The target is the chemotaxis protein CheW from Bacteroidota.

Target sequence: MEKLNSYLTFKLGNETFAANVTHVLHILGVPEITKMPNSPDYVLGVMNLRGQVLPVIDPHPRFKIKPQETTKNTCIVVLEITINDEKFQIGSLMDSVQEVIEVDKANILPPPELGTEYNSKYIEGVIQKGEKFILILNITQVFSELSSDIK

Starting binder sequence: MSKEERAYQEALEAGYEVLERYVEEGMSEDEFNEELEEALEKEAGTQAQYLDVYVRMVKLMQEYKAQQ

All structures and outcomes here are computed predictions, untested by experiment.

## Trial 1: E17K, Q47R, A48E, V55L

In the starting binder, Gln47 rests against the target's Val21 and hydrogen-bonds to the Val24 backbone. Binder Ala48 grazes the target's Ser6, Val21 and Val100, binder Val55 meets the target's Val97, and binder Glu17 has no lasting contact. Set against this parent, the variant is predicted to bind more weakly and is dropped. It cannot be placed reliably on the target, so the cause remains open.

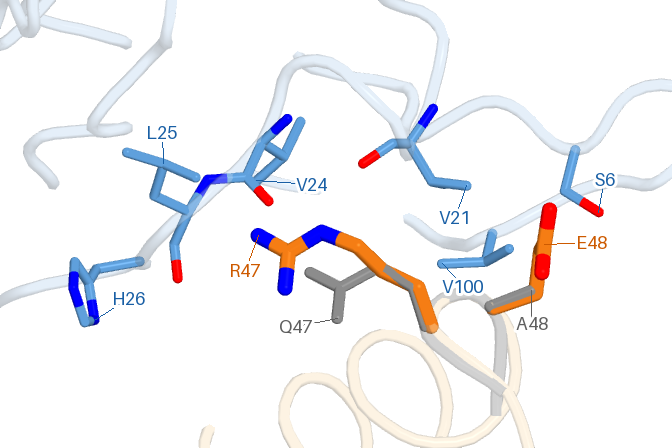
A48E and Q47R, overlaid on the parent's pose near target Val21, Val24 and Val100, with old side chains gray, new ones orange and target residues blue. Throughout, dashed lines are the polar contacts of just the one model drawn; only those that persist from model to model count as bonds in the text.

## Trial 2: E37D, L51M, D52S, K59R

Binder Glu37, on helix 2, forms a salt bridge with the target's Arg50. On helix 3, Leu51 lies against the target's Val21, Val24 and Ile27, Asp52 against its Val100, and Lys59 hydrogen-bonds to its Val97 backbone. These changes give a looser predicted binder, and the parent stays. No dependable pose emerges to show which change matters.

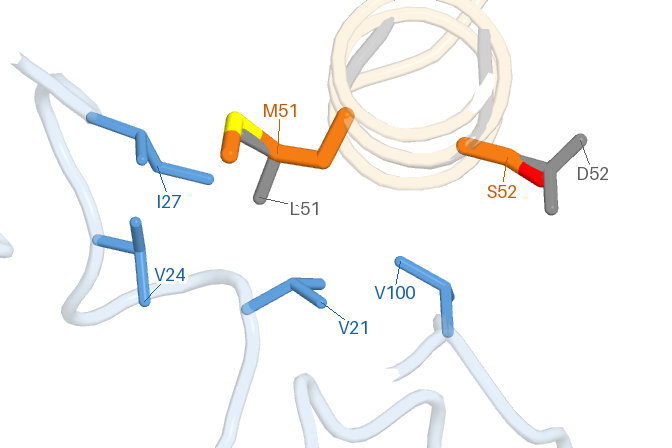
L51M and D52S, overlaid on the parent's pose beside target Val21, Val24, Ile27 and Val100.

## Trial 3: Q47K, D52L, V55Q, K59L

These helix 3 residues of the binder span the target's Val21, Val24, Val97 and Val100. The prediction is for looser binding than the parent's, and the changes are discarded. The variant's placement is uncertain. Leucine cannot make the side-chain hydrogen bond of Lys59, but that is only one possible cause.

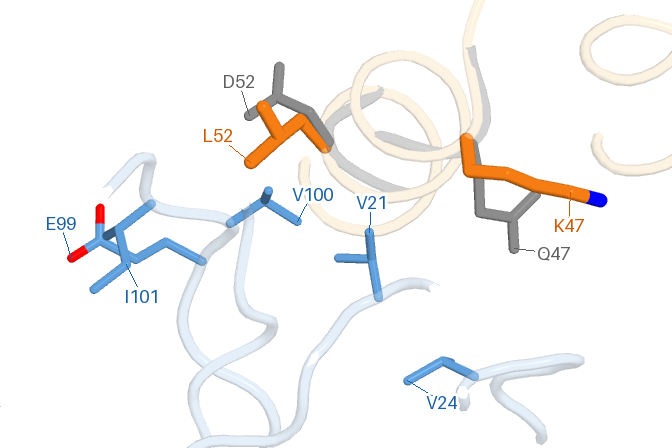
Q47K and D52L, overlaid on the parent's pose near target Val21, Val24 and Val100.

## Trial 4: D30E

Binder Asp30, on helix 2, has no persistent contact with the target. The variant is predicted to be equivalent to the parent, which is retained. Even this conservative change leaves the pose uncertain, suggesting that the starting interface is only marginally defined.

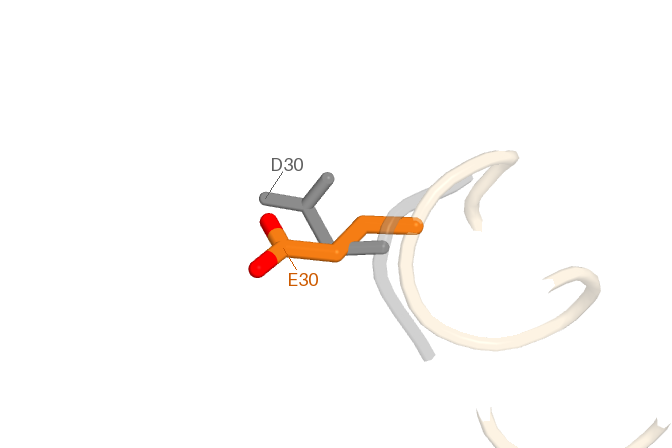
D30E, with no target residue near enough to draw.

## Trial 5: Q47L, A48G, L51A, K59A

Binder Gln47, Ala48 and Leu51 face the target around Val21, while binder Lys59 bonds to the target's Val97 backbone. The resulting binder is modelled as looser than the parent and is set aside. There is no trustworthy pose to inspect, though the changes remove hydrogen-bonding groups and nonpolar bulk, and glycine tends to destabilize helices.

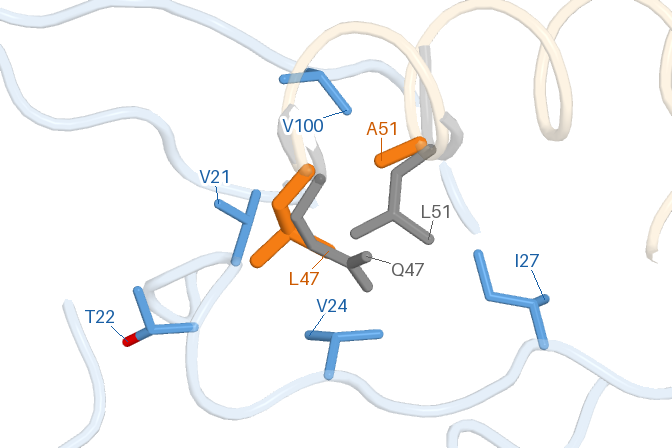
Q47L and L51A, overlaid on the parent's pose near target Val21, Val24 and Ile27.

## Trial 6: D52V

Binder Asp52 sits against the target's Val100. Binding is predicted to be weaker with valine, so aspartate stays. Matching one nonpolar side chain with another seems attractive, but the variant finds no well-defined position. Valine's poor fit to helices is a possible explanation.

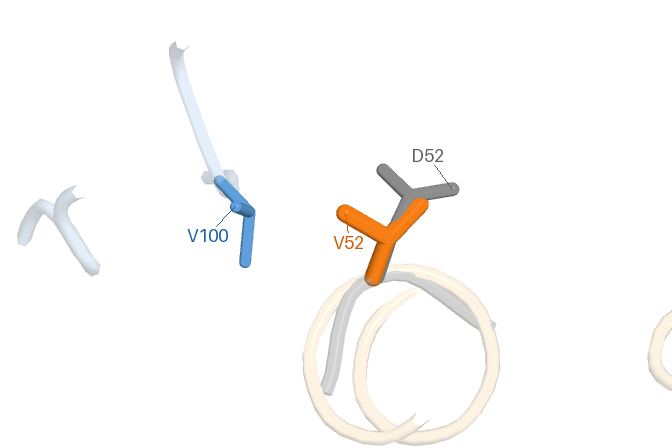
D52V, overlaid on the parent's pose beside target Val100.

## Trial 7: Y54Q

Binder Tyr54, in the middle of helix 3, leans on the target's Ile27 and hydrogen-bonds to its backbone. The Y54Q variant is predicted to be a far stronger binder and becomes the parent.

Gln54 keeps that bond and lies against both His26 and Ile27 of the target. Helix 2 also engages: binder Asn33 meets the target's Leu28 and bonds to the Gly29 backbone, and binder Glu37 reaches the target's His26. Binder Gln47 loses its contact with target Val21. A slim amide, able to donate and accept hydrogen bonds, probably suits this strand better than a bulky ring and lets both helices settle against it.

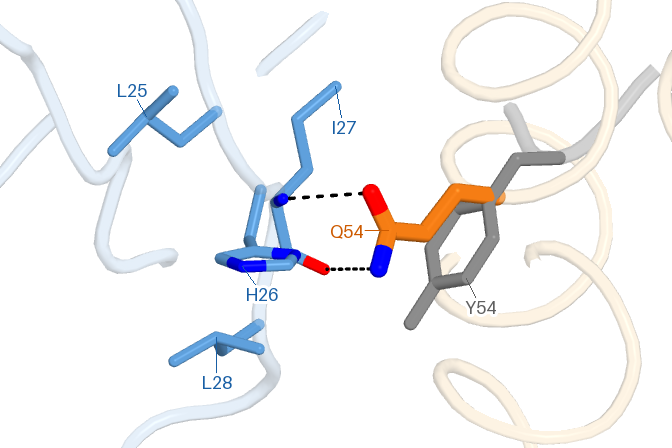
Y54Q beside target Leu25, His26, Ile27 and Leu28.

## Trial 8: Q47R

In the new parent, Gln47 hydrogen-bonds to the backbones of the target's Val24 and Leu25. With arginine, the binder is expected to be about as tight, and the change is not adopted. Arg47 keeps the Leu25 bond and touches target Val21, but the binder's Asn33 loses its bond to target Gly29 and its Leu51 leaves target His26. Gains and losses appear to cancel.

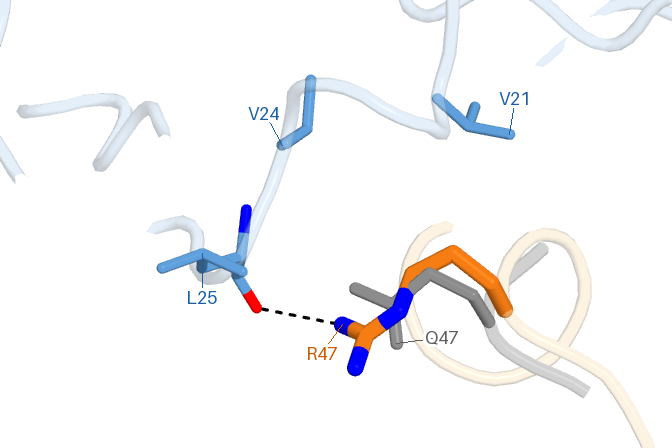
Q47R beside target Val21, Val24 and Leu25.

## Trial 9: E29V, Q47R, V55A, V58I

Binder Glu29 only brushes the target's Gly29 and Val30, and binder Val58 lightly touches its Ile27, Leu28, Gly29 and Cys75. Binder Val55 rests on the target's Ile27 and Val97, while Gln47 bonds to the target backbone as before. The prediction is for tighter binding, and all four changes pass into the new parent.

Binder Val29 now sits against target Gly29, and Ile58 fits against the target's Ile27, Leu28 and Gly29, while Ala55 keeps only faint contact. Arg47 behaves as in trial 8, and binder Asp30 gains a bond to the target's Glu32 backbone. Better nonpolar cover around target Gly29, which has no side chain, may explain the gain, but no single change can be credited.

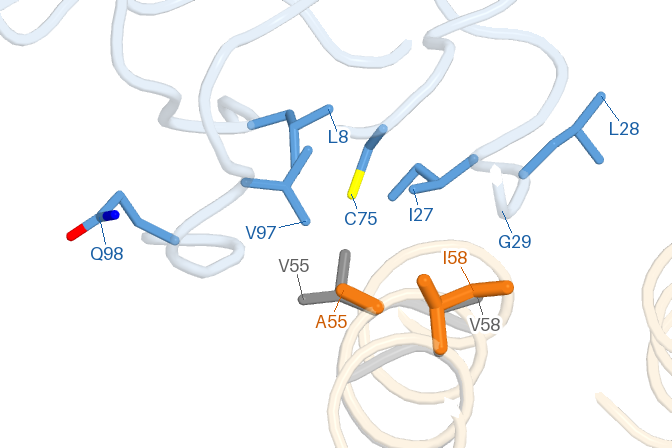
V58I and V55A near target Ile27, Leu28, Gly29, Cys75 and Val97.

## Trial 10: L51K

Binder Leu51 nestles among the target's Val21, Val24, His26 and Ile27. Compared with the parent, the variant is predicted to bind far more weakly and is rejected. Lys51 still touches the valines and isoleucine and adds a bond to the target's Leu25 backbone. Binder Arg47 shifts its bonding from there to target Val21 and Val24, and binder Tyr50 loses its bond to target His26. The new hydrogen bonds probably cannot repay the cost of putting a charge in a nonpolar patch.

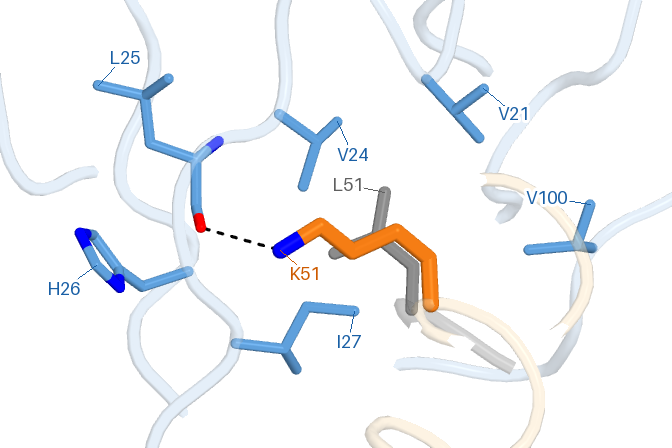
L51K among target Val21, Val24, Leu25, His26 and Ile27.

## Trial 11: K65A

Binder Lys65, late in helix 3, makes no regular contact with the target. The alanine version is modelled as binding equally well, and the parent stands. Ala65 also stays clear of the target, and binder Ile58 loses its contact with target Gly29 at no evident cost.

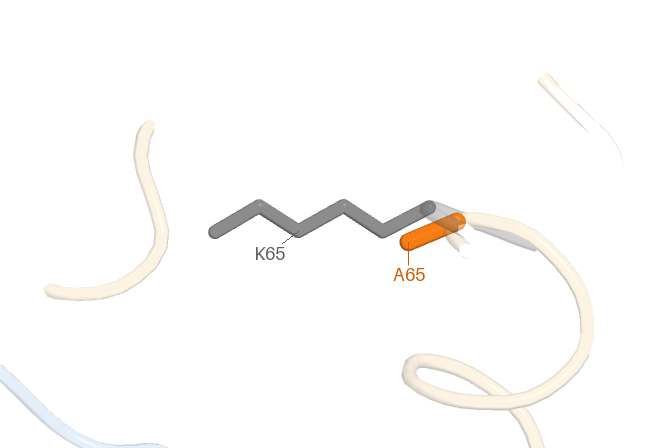
K65A, with no target residue within drawing range.

## Trial 12: Q9M

Binder Gln9 lies on helix 1, outside the interface. Predicted binding is on a par with the parent's, and the change is not kept. Met9 does not engage the target either, which likely explains the indifference.

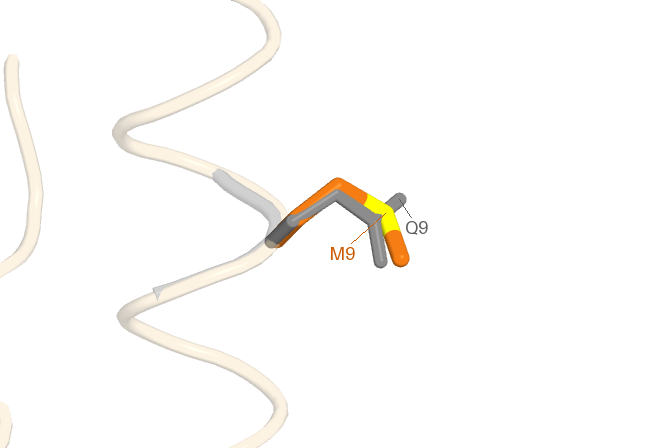
Q9M, with no target residue close enough to show.

## Trial 13: Y22F, D30E, I58F, K65E

Binder Tyr22 and Lys65 lie off the interface. Binder Asp30 touches the target's Pro31 and bonds to its Glu32 backbone, and binder Ile58 covers its Ile27, Leu28 and Gly29. The variant is a weaker predicted binder than the parent and is dropped.

Glu30 preserves the aspartate's contacts, but Phe58 trades target Ile27 for Cys75, and binder Gln62 moves a backbone bond from target Thr74 to Asn73. The ring may fit less well than isoleucine, although the other changes could contribute.

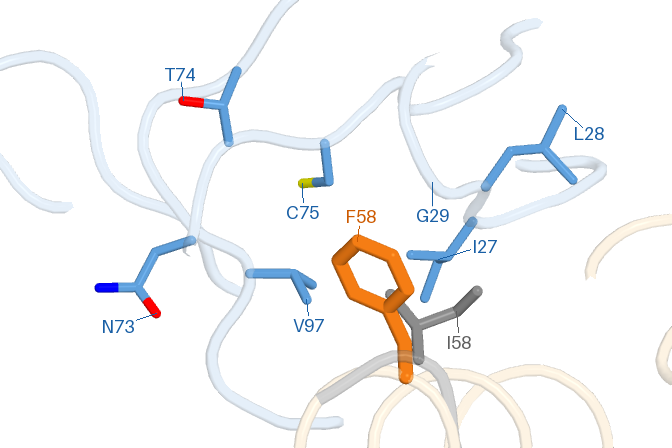
I58F near target Ile27, Leu28, Gly29 and Cys75.

## Trial 14: D30E

Binder Asp30 contacts the target's Pro31 and Glu32 backbone, close to the like charge of Glu32. Lengthening it gives a binder expected to be as tight as the parent, which remains in place. Glu30 makes the same packing contact and hydrogen bond, while binder Glu41 loses its salt bridge to target Arg50. Either acid seems to serve, making D30E alone an unlikely cause of the previous result.

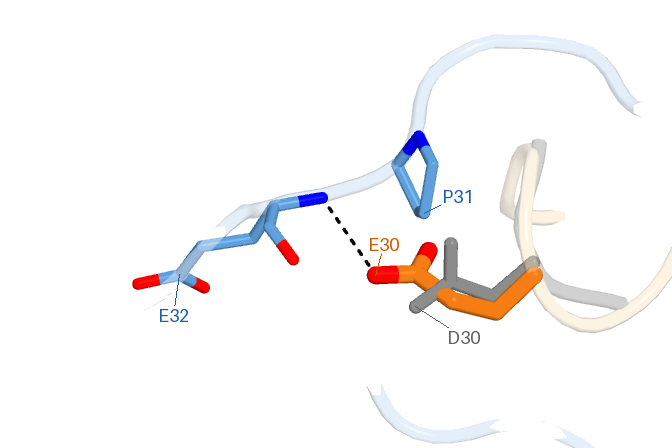
D30E beside target Pro31 and Glu32.

## Trial 15: V29M, E37R, L51F, I58R

Binder Val29 and Ile58 meet the target around Gly29, and Leu51 fills the patch by target Val21. Binder Glu37 lies against the target's His26 and Leu28 and pairs with its Arg50. The prediction is for much looser binding, and the parent stays.

The binder adopts a different pose. Phe51 moves to the target's Val97, Gln98 and Glu99, Arg58 forms a salt bridge with its Glu102, Met29 skims that same residue, and Arg37 loses contact. Reversing the charge opposite Arg50 while altering the nonpolar anchors plausibly undoes the original fit.

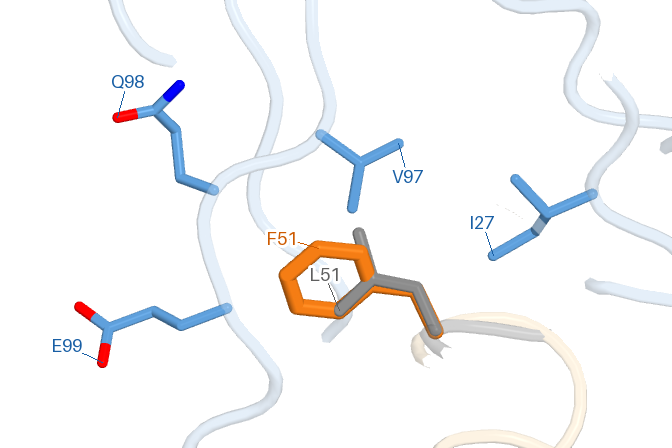
L51F, with the parent overlaid on the new pose, near target Ile27, Val97, Gln98 and Glu99.

## Trial 16: V29L, D30Q, L51N, A55Q

Binder Val29 and Asp30 contact the target loop from Gly29 to Glu32, Leu51 occupies its nonpolar patch, and Ala55 grazes its Ile27 and Val97. Against the parent, the variant is predicted to bind more weakly and is discarded.

Asn51 bonds to the target's Val24 backbone but gives up His26 and Ile27. Gln30 bonds to the target's Asn48 backbone instead, Leu29 extends to target Val30, and Gln55 makes only glancing contacts. Lost nonpolar packing at position 51 would agree with trial 10, though it is not isolated here.

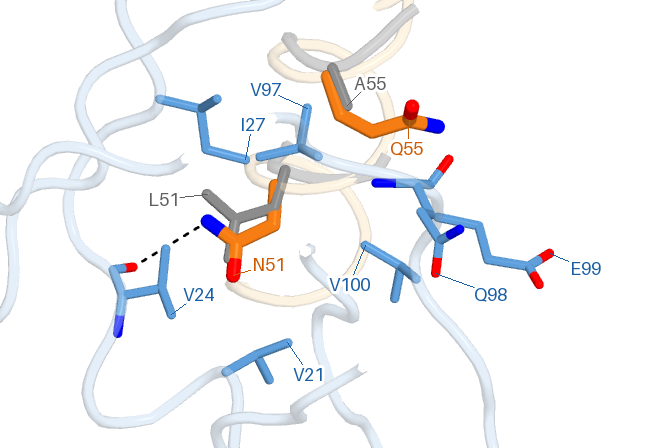
L51N and A55Q near target Val21, Val24, Ile27, Val97 and Val100.

## Trial 17: Q62R

Binder Gln62 lies against the target's Lys72 and Asn73 and hydrogen-bonds to the Lys72 and Thr74 backbones. Arginine here yields a far looser binder in the prediction and is rejected. Arg62 keeps both bonds and adds another to target Thr71, but no longer rests on Asn73. The contacts hardly explain so large a loss, though a positive charge beside Lys72 may be unfavorable.

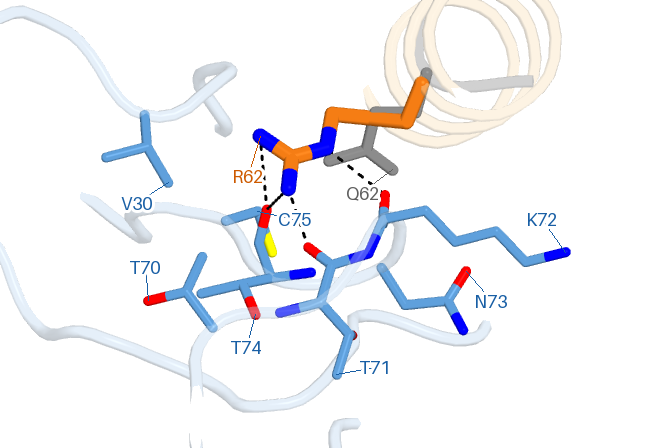
Q62R beside target Thr71, Lys72, Asn73 and Thr74.

## Trial 18: E37D, E38K, R47T, M61T

Binder Glu37 touches the target's His26 and Leu28 and pairs with its Arg50, which binder Glu38 just reaches. Binder Arg47 contacts target Val21 and the Leu25 backbone, and binder Met61 brushes target Gly29. Predicted binding is looser than the parent's, and the changes are dropped.

Asp37 keeps the salt bridge without the packing, Thr47 keeps Val21 without the backbone bond, and Lys38 and Thr61 are out of contact. Shorter reach and a lysine near target Arg50 may each contribute.

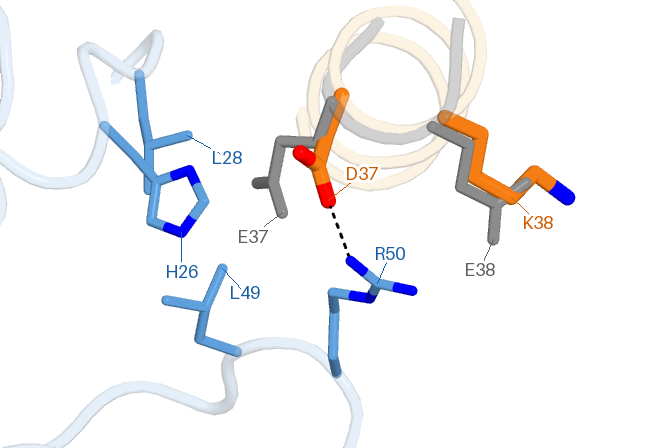
E37D and E38K near target His26, Leu28, Leu49 and Arg50.

## The final design

The best design comes from trial 9 and carries E29V, Q47R, Y54Q, V55A and V58I. It is predicted to bind far better than the start, with a confidently modelled interface.

Final binder sequence: MSKEERAYQEALEAGYEVLERYVEEGMSVDEFNEELEEALEKEAGTRAQYLDVQARMIKLMQEYKAQQ

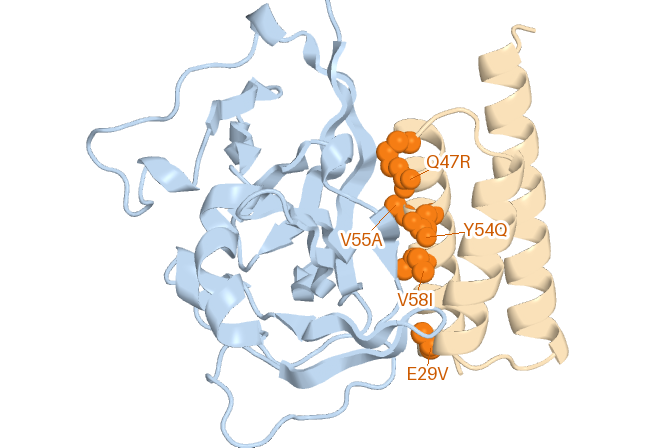
The final complex, with the target pale blue, the binder pale orange and side chains that differ from the start as orange spheres.

The predictions favor a binder that lays helices 2 and 3 along the target from Val24 to Gly29. The clearest preferences are glutamine over tyrosine at binder position 54, bonding to the target's Ile27 backbone; leucine at 51, against its Val21, Val24 and Ile27; and neutral glutamine at 62, against its Lys72 loop.

Grouped changes give more tentative support to binder Val29 and Ile58 around target Gly29, alongside a small Ala55, and to Glu37, which reaches both the strand and Arg50 of the target. Binder position 47 accepts glutamine or arginine, each bonding to the target backbone, and position 30 accepts either acid. Positions 9 and 65 tolerate the single changes tried.

The predictions disfavor positive charge at binder positions 51 and 62, even when it brings an extra hydrogen bond. Less certainly, they also disfavor valine at 52, a shorter or positive side chain at 37, and a bulky ring or arginine at 58.